# Shaping a nanobody against a DUF3168 domain-containing protein

The target, a DUF3168 domain-containing protein: MNKLADLSAALDSLEIPWANTAFRNGEEPAPPFICLVAGFSETAYADNSEYVRFMGYDVALYARERDYEREKGIEAALRAAGINYGKAVTFIDAEALVETAYSVAVEED

The starting nanobody, numbered sequentially along its chain: QLQLVESGGGLVQAGGSMRLSCAASRNIDTLTMGWHRQAPGKQRELVAKIRGRFTQYADSVKGRFTISRDNTKNTVYLQMNSLKVEDTAVYYCAAAEFDDGKQYWGQGTQVTVSS

The predicted pose of the binder on its target:
């Protein structure tokens, strides 16, 4: 099962600035950058009496336009780490940004 | 220790609007804040989450609901517009610490949308 350290190592293998911090308004780095955004835990049961907890994270790439090369790089890094993901693209017109978010789950320590 | 207290729920007619508030007992700058809901007989589901300026929404509420925060008041809001009967649920405020994953939950506030 993958843990946060595996996700962090996958992101470190990229040549894209990334941070696992909350940004206040005006504190974001210039695009392109990646934010690792913590979510809420999920429970998966192995049987009726046991369970494994997962923490959801979003790996969010922010760029001024669709950046297919960086998207391919992120997806390849996640696959090489054995991390399954969902993908969503959102156009944030007010910010002139494209958000490409990869929803992942990692085992809680 | 973090305490979360929801307010603002109640009865509203379909098509109406309502704003939920969640007051936190300490600074929320470094937390992921979220709203979840649970309708009778259904599993709890994430409605919206926010960390800094980054927000995400369940597909069922996109374009209708807006999550926001006021860090000076340690308060998170959920603006709910164009409400549908299907939005009827108990709404829970939640917080997650980034570095150890510890979660905190409010007691919930009932939202009832009548046709």
């Amino acid at each position: 099962m993958n843990k946060l350290a595996d996700l962090s190592a996958a992101l470190d293998s990229l040549e894209i600035p990334w941070a696992n911090t909350a940004f206040r308004n005006g504190e974001e780095p210039a695009p392109p950058f990646i934010c690792l955004v913590a979510g809420f835990s999920e429970t998966a049961y192995a049987d009726n009496s046991e369970y494994v907890r997962f923490m959801g994270y979003d790996v969010a790439l922010y760029a001024r336009e669709r950046d297919y090369e960086r998207e391919k790089g992120i997806e390849a890094a996640l696959r090489a780490a054995g991390i399954n993901y969902g993908k969503a693209v959102t156009f944030i017109d007010a910010e002139a940004l494209v958000e490409t978010a990869y929803s992942v789950a990692v085992e809680e320590d | 220790q973090l305490q979360l207290v929801e307010s603002g729920g109640g009865l509203v007619q379909a098509g109406g609007s309502m704003r939920l508030s969640c007051a936190a007992s300490r600074n929320i700058d470094t937390l992921t804040m979220g709203w979840h809901r649970q309708a009778p007989g259904k599993q709890r589901e994430l409605v919206a989450k926010i960390r800094g300026r980054f927000t995400q929404y369940a597909d069922s509420v996109k374009g209708r609901f807006t999550i926001s925060r006021d860090n000076t008041k340690n308060t998170v809001y959920l603006q709910m517009n164009s409400l549908k009967v299907e939005d009827t649920a108990v709404y829970y405020c939640a917080a997650a610490e980034f570095d150890d994953g510890k979660q905190y939950w409010g007691q919930g506030t009932q939202v009832t949308v009548s046709s």

None of these binders was made or tested; their structures and binding effects are all predictions.

## 1. D29T

What D29T did, basically, was leave predicted binding as it was. In the binder's CDR1, D29 had only grazed target A22, and threonine found no stable partner. The aspartate probably had little contribution to lose. The starting design remained the running best.

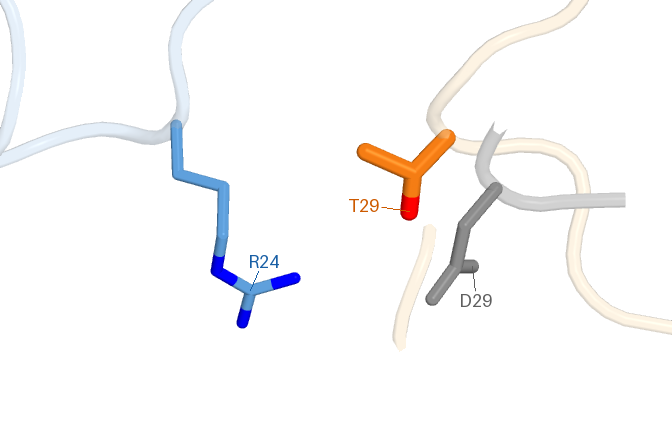
D29T near target R24, with the old side chain in gray, the new one in orange and the target in blue. Throughout, dashed lines are the polar contacts of just the one model drawn; the text follows the consensus of the predictions, so the two can differ.

## 2. R53I

On a quick look, R53I seemed neutral for predicted binding. Binder R53, in CDR2, had formed salt bridges with target E28 and E95 and a hydrogen bond with target N25. Isoleucine gave these up and simply rested against target E95. The polar links may have been worth little, as often happens where water competes for them. The replacement was not kept.

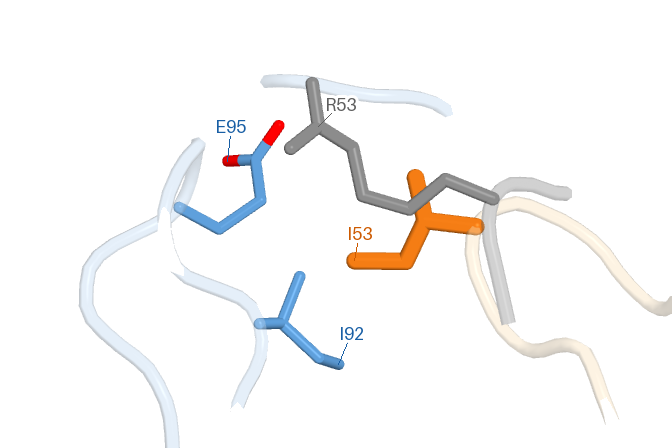
R53I beside target I92 and E95, with the old binder laid onto the new pose.

## 3. G34D and A96D

The predicted effect of G34D with A96D on binding was unfavorable, and both were dropped. Binder A96, in CDR3, had lain against target F40, which G34 in the binder's CDR1 just brushed. The mutant could not be placed reliably on the target. Burying carboxylates beside an aromatic ring is a plausible cost, although neither replacement could be blamed separately.

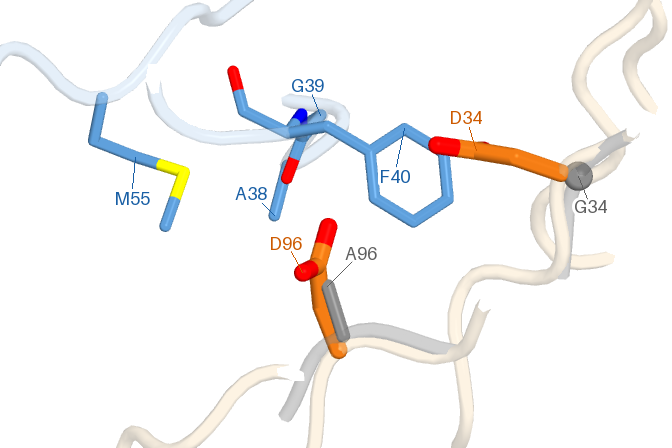
G34D and A96D laid onto the earlier pose, with target A38, G39, F40 and M55.

## 4. G101R

As far as predicted binding went, G101R was neutral. The CDR3 glycine had scarcely reached target M55, whereas arginine leaned on target L4 and formed a salt bridge with target D109. The cost of ordering a long, flexible side chain may have cancelled the value of these contacts. The running best kept its glycine.

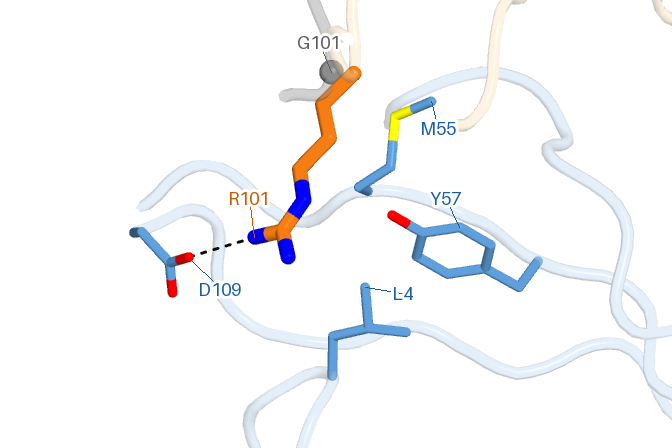
G101R with target L4, M55, Y57 and D109.

## 5. D29Y

In essence, D29Y left predicted binding unchanged, and it was not adopted. Tyrosine reached from CDR1 to lie against target R24, where aspartate had only skimmed target A22. Aromatic rings often pair well with arginine, but this contact may have been too peripheral to matter.

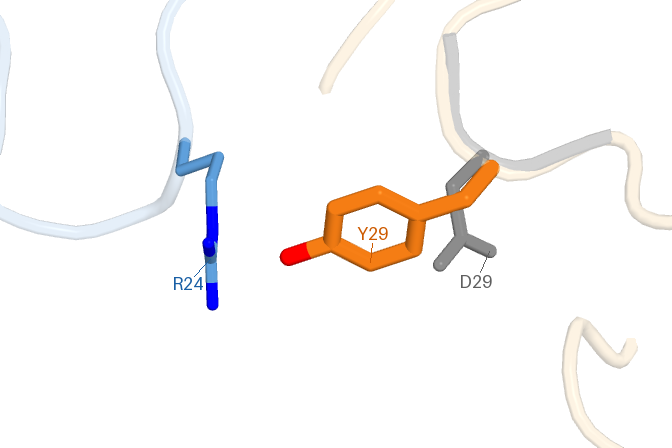
D29Y beside target R24, with the old binder laid onto the new pose.

## 6. D29S

In brief, D29S appeared to make no difference to predicted binding, so the running best stood. Serine, like threonine, held no lasting contact with the target. With acidic, small polar and aromatic side chains all faring alike, binder position 29 seemed to bear little of the load.

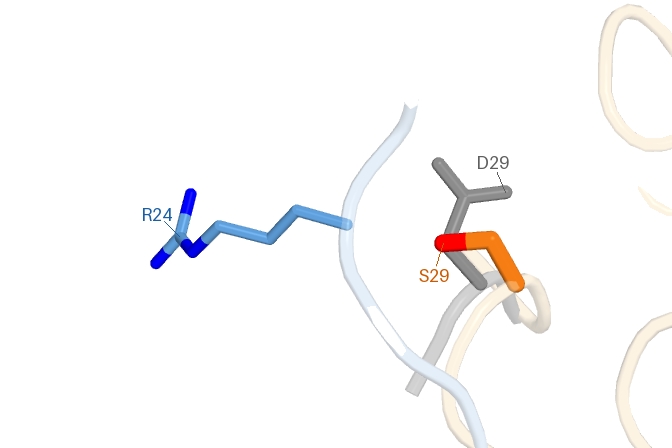
D29S shown with target R24.

## 7. K49R

For K49R, the computed effect on binding was unfavorable. Binder K49, in CDR2, had formed a salt bridge with target D58, and the arginine mutant had no dependable bound arrangement. Since the charge was preserved, the likely difficulty was the size or geometry of the guanidinium group. Lysine stayed.

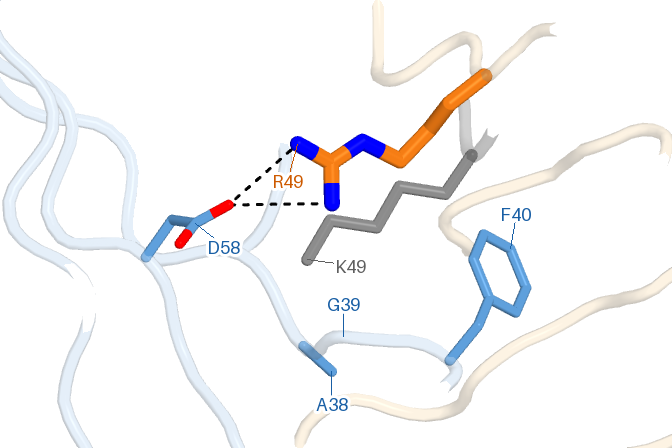
K49R with target A38, G39, F40 and D58.

## 8. T32F

Where binding was concerned, T32F was predicted to be detrimental, and it was set aside. In CDR1, threonine had hydrogen-bonded to the backbone of target A38 while fitting against target A38 and F40. Phenylalanine has no hydroxyl and needs far more room. Either could have mattered, but the mutant's placement was too uncertain to tell.

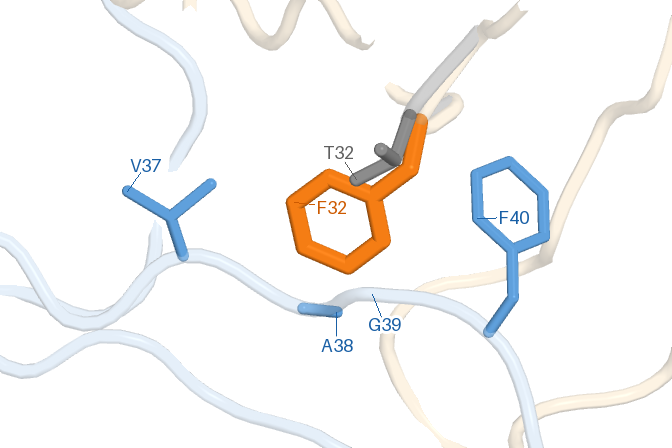
T32F laid onto the earlier pose, with target V37, A38, G39 and F40.

## 9. A94R

What A94R did was boost predicted binding greatly, and this mutant became the running best. At the base of CDR3, alanine and arginine both contacted target F40, but arginine can offer a ring much more surface, along with a positive charge that attracts its face.

Elsewhere, binder R51 left target A22 and gained salt bridges with target D58 and E99, while binder Q103 lost its hydrogen bond to the backbone of target S41. The benefit may therefore have combined better coverage of the ring with a resettling of the interface.

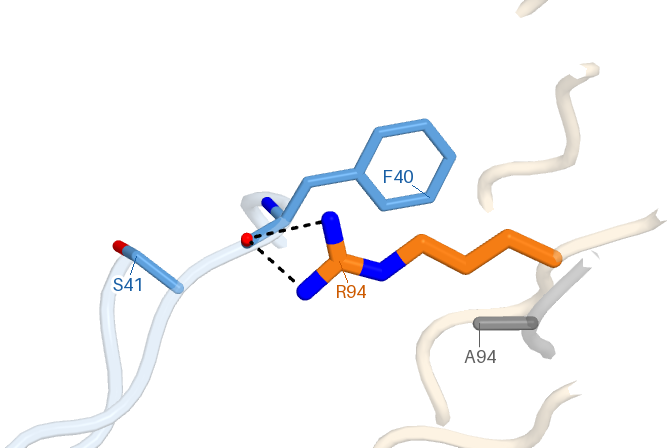
A94R beside target F40 and S41.

## 10. G52S and R94A

At a glance, G52S with R94A seemed to hurt predicted binding badly, and neither was kept. In CDR2, serine exchanged glycine's faint contacts with target T21 and A22 for equally faint ones with target F23 and N25. Binder A94 still met target F40. Undoing the previous gain was probably enough to explain the loss, though the serine's own effect was not isolated.

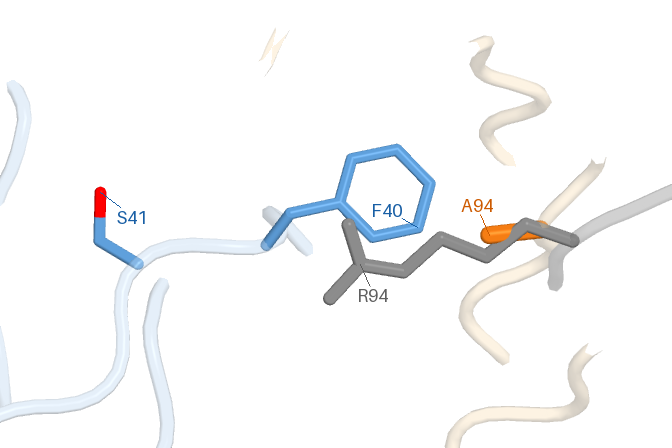
R94A beside target F40 and S41.

## 11. A96V

The prediction for A96V put its effect on binding as strongly unfavorable. The binder's alanine had sat against target F40, and with valine no trustworthy complex emerged. Valine is also nonpolar, so its extra branched bulk was the likely problem, suggesting a tight space beside the ring. The running best retained A96.

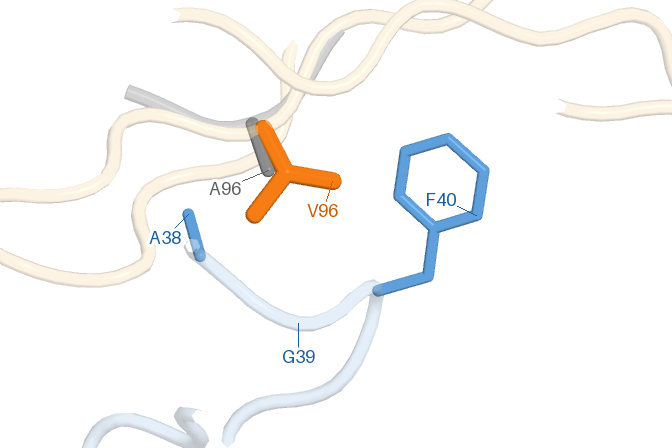
A96V laid onto the earlier pose, with target A38, G39 and F40.

## 12. D29N and A96E

As for binding the target, D29N with A96E was predicted to be highly detrimental, and the pair was discarded. In the running best, D29 only brushed target T21, whereas A96 pressed on target F40. The mutant's position on the target was unresolved. Earlier results made A96E the likelier culprit, since it brought both bulk and charge to a sensitive site, but it was not tried alone.

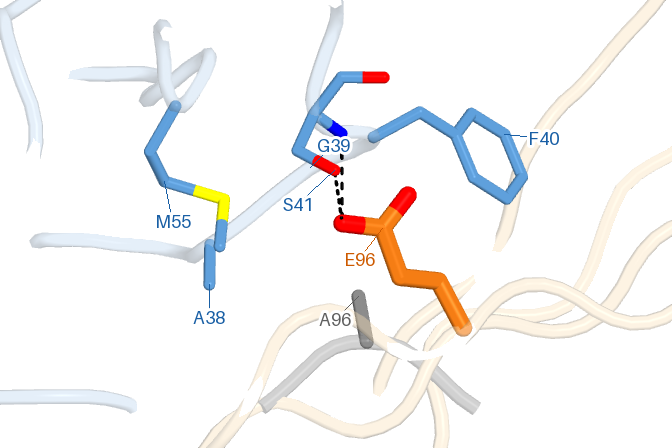
A96E with target A38, G39, F40, S41 and M55.

## 13. R94L

Basically, R94L reduced predicted binding sharply, so arginine stayed. Leucine still lay against target F40, but binder T32 lost its hydrogen bond to the backbone of target A38, and the backbone of binder D100 lost its bond to target R53. Nonpolar contact alone was apparently insufficient at binder position 94. Arginine's reach, flat end group or charge may have supplied what both leucine and alanine lacked.

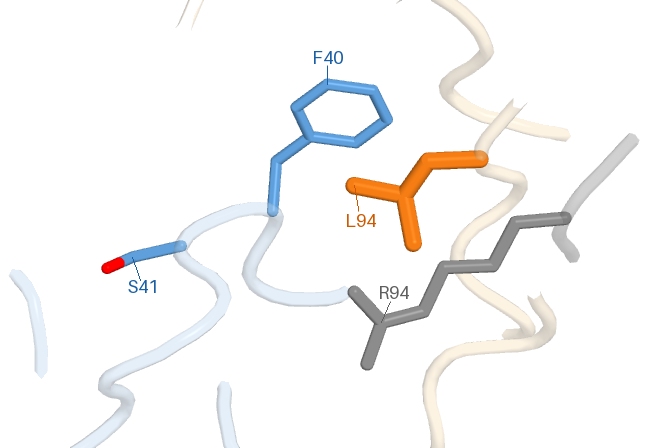
R94L beside target F40 and S41.

## 14. K102R

In short, K102R seemed to help predicted binding, and it joined A94R in the running best. The CDR3 lysine had made only glancing contact with target R53, and the new arginine sat close to that same positive residue. Arginines can stack despite their like charges, but proximity alone would suggest repulsion, and the contacts did not explain the gain.

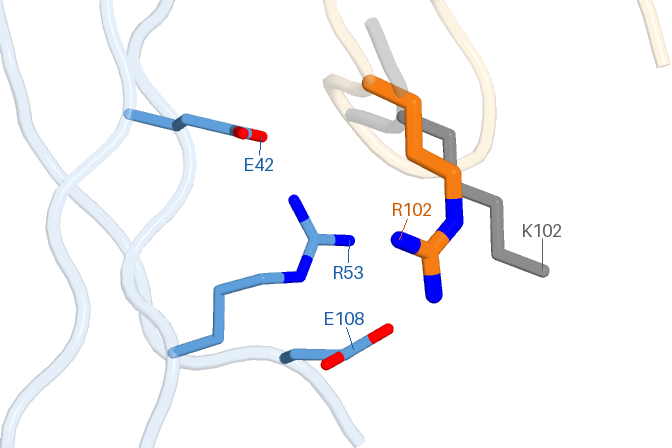
K102R with target E42, R53 and E108.

## 15. E97F

The modelled effect of E97F on binding was severely unfavorable, and the replacement was rejected. Binder E97 had hardly touched target A38, and the mutant yielded no reliable bound structure, so the contacts left the loss unexplained. Glutamate may have helped CDR3 hold its shape between binder A96 and F98, both of which lay against the target.

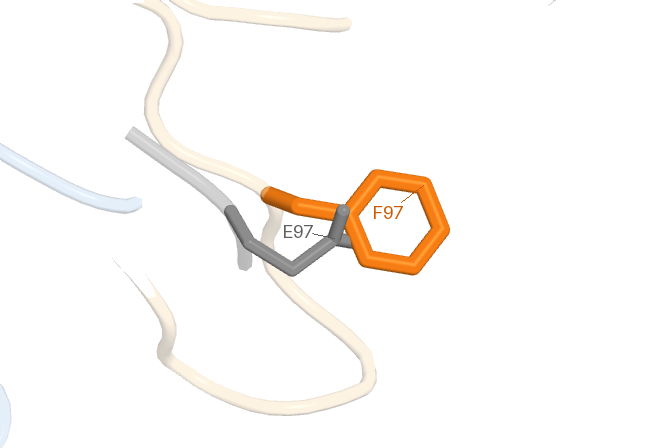
E97F, with no target residue close enough to be drawn.

## 16. R51A and Q56N

As far as predicted binding went, R51A with Q56N was beneficial, and both CDR2 replacements entered the running best. Alanine kept the contact with target V37 but gave up arginine's salt bridges with target D58 and E99. Asparagine preserved glutamine's hydrogen bond to target E99 with a shorter side chain.

Those target acids still had partners in binder K49 and N56, so the arginine may have been dispensable, and shorter side chains may have cost less to hold in place. Neither replacement could be credited alone.

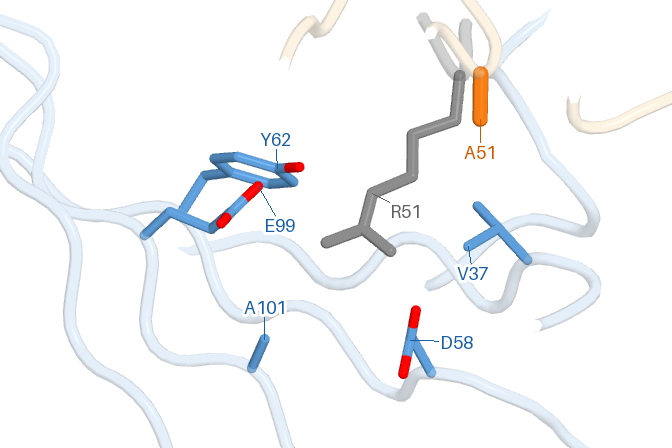
R51A with target V37, D58, Y62, E99 and A101.

## 17. T30Y and F98Q

On a quick reading, T30Y with F98Q seemed to weaken predicted binding, and the running best stood. In CDR1, tyrosine turned a marginal contact with target T21 into packing against target T21 and A22, with a hydrogen bond from its own backbone.

In CDR3, binder F98 had nestled among target N20, L36, V37 and Y57. Glutamine traded much of that packing for hydrogen bonds to target N20 and T21 and the backbone of target L36 and A38. Binder N56 also lost its bond to target E99. The new polar links probably failed to repay the loss of the ring, though the replacements were not separated.

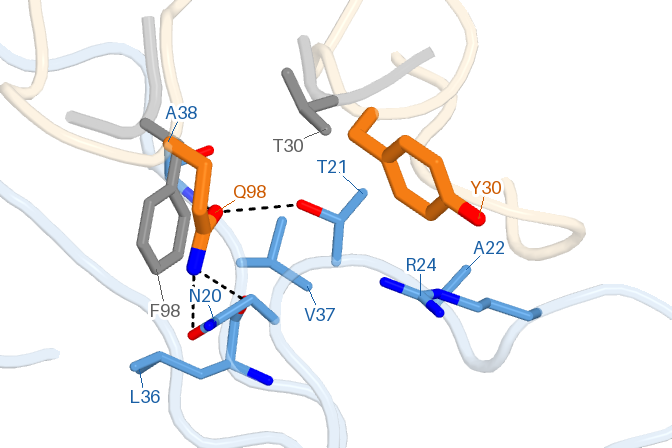
T30Y and F98Q with target N20, T21, A22, R24, L36, V37 and A38.

## 18. F54I and F98P

What F54I and F98P did together was cut predicted binding steeply, and neither was carried forward. In CDR2, binder F54 had spanned target F33, Y62, I92 and L97, whereas isoleucine met only target V37. Proline in CDR3 retained only the contact with target N20 and lost the backbone hydrogen bond to target Y57.

The binder shifted, breaking the links from its K49 to target D58 and from its N56 to target E99. Removing both rings probably unseated it, with proline's backbone constraint perhaps contributing.

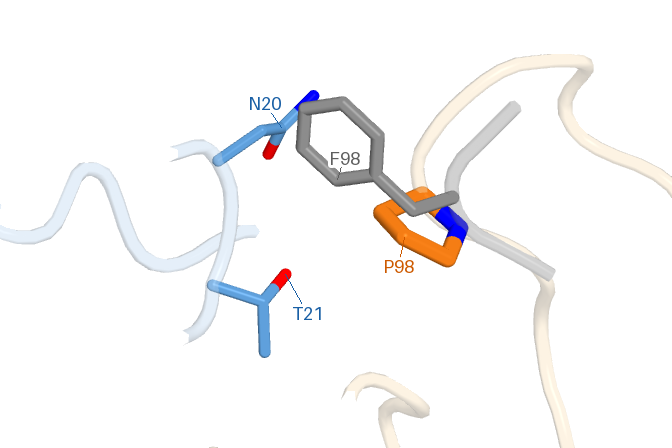
F98P near target N20 and T21, with the old binder laid onto the new pose.

## 19. Q103W

The prediction for Q103W gave its effect on binding as very unfavorable, and glutamine stayed. Near the end of CDR3, tryptophan preserved the hydrogen bond to the backbone of target G39 and added packing against target F40, S41 and E42. The backbone of binder G101 also gained a bond to target R53. These contacts did not account for the loss, although the large ring may have crowded the binder residues around target F40.

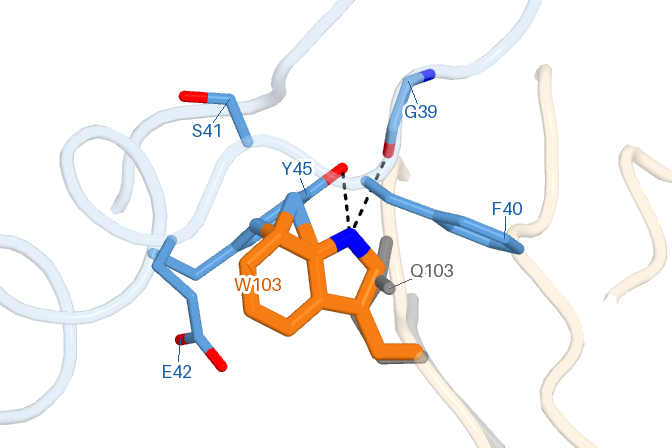
Q103W with target G39, F40, S41, E42 and Y45.

## The final design and what the target favored

The best design overall carried R51A, Q56N, A94R and K102R. It was predicted to bind far better than the starting nanobody, and its interface was modelled with confidence.

The final sequence: QLQLVESGGGLVQAGGSMRLSCAASRNIDTLTMGWHRQAPGKQRELVAKIAGRFTNYADSVKGRFTISRDNTKNTVYLQMNSLKVEDTAVYYCRAAEFDDGRQYWGQGTQVTVSS

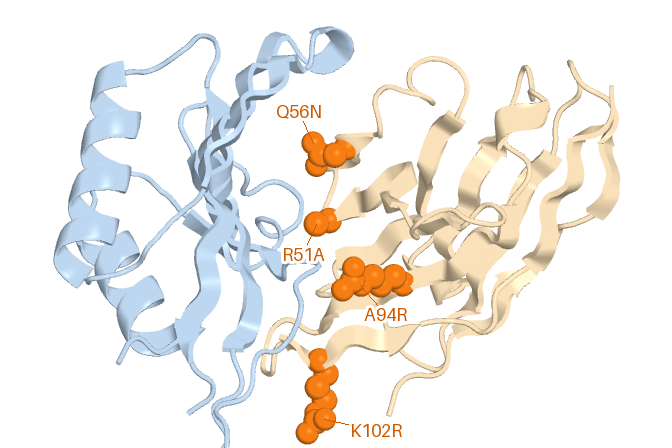
The whole final complex, with the target in pale blue, the binder in pale orange and the side chains that differ from the start as orange spheres.

The predictions favored a close fit around target F40, provided by binder T32, H36, L46, K49, R94 and A96. Arginine at binder position 94 gave the clearest gain, far outdoing alanine and leucine. The binder fared best with a small alanine at 96, a threonine at 32 bonding to the target backbone, and a lysine at 49 pairing with target D58.

Beyond that center, binder F54 covered target F33, Y62, I92 and L97, and binder F98 covered target N20, L36, V37 and Y57. Both rings appeared worth keeping, although each was replaced only alongside another change. The predictions also preferred binder R102 and the combination of binder A51 and N56, while binder positions 29, 53 and 101 tolerated the single replacements tried.

The binder changes to avoid, on these predictions, were extra bulk at 32, 96 or 103, arginine at 49, phenylalanine at 97 and probably acidic side chains beside target F40. Added contacts alone were a poor guide, and preserving the fit around that ring appeared to matter more.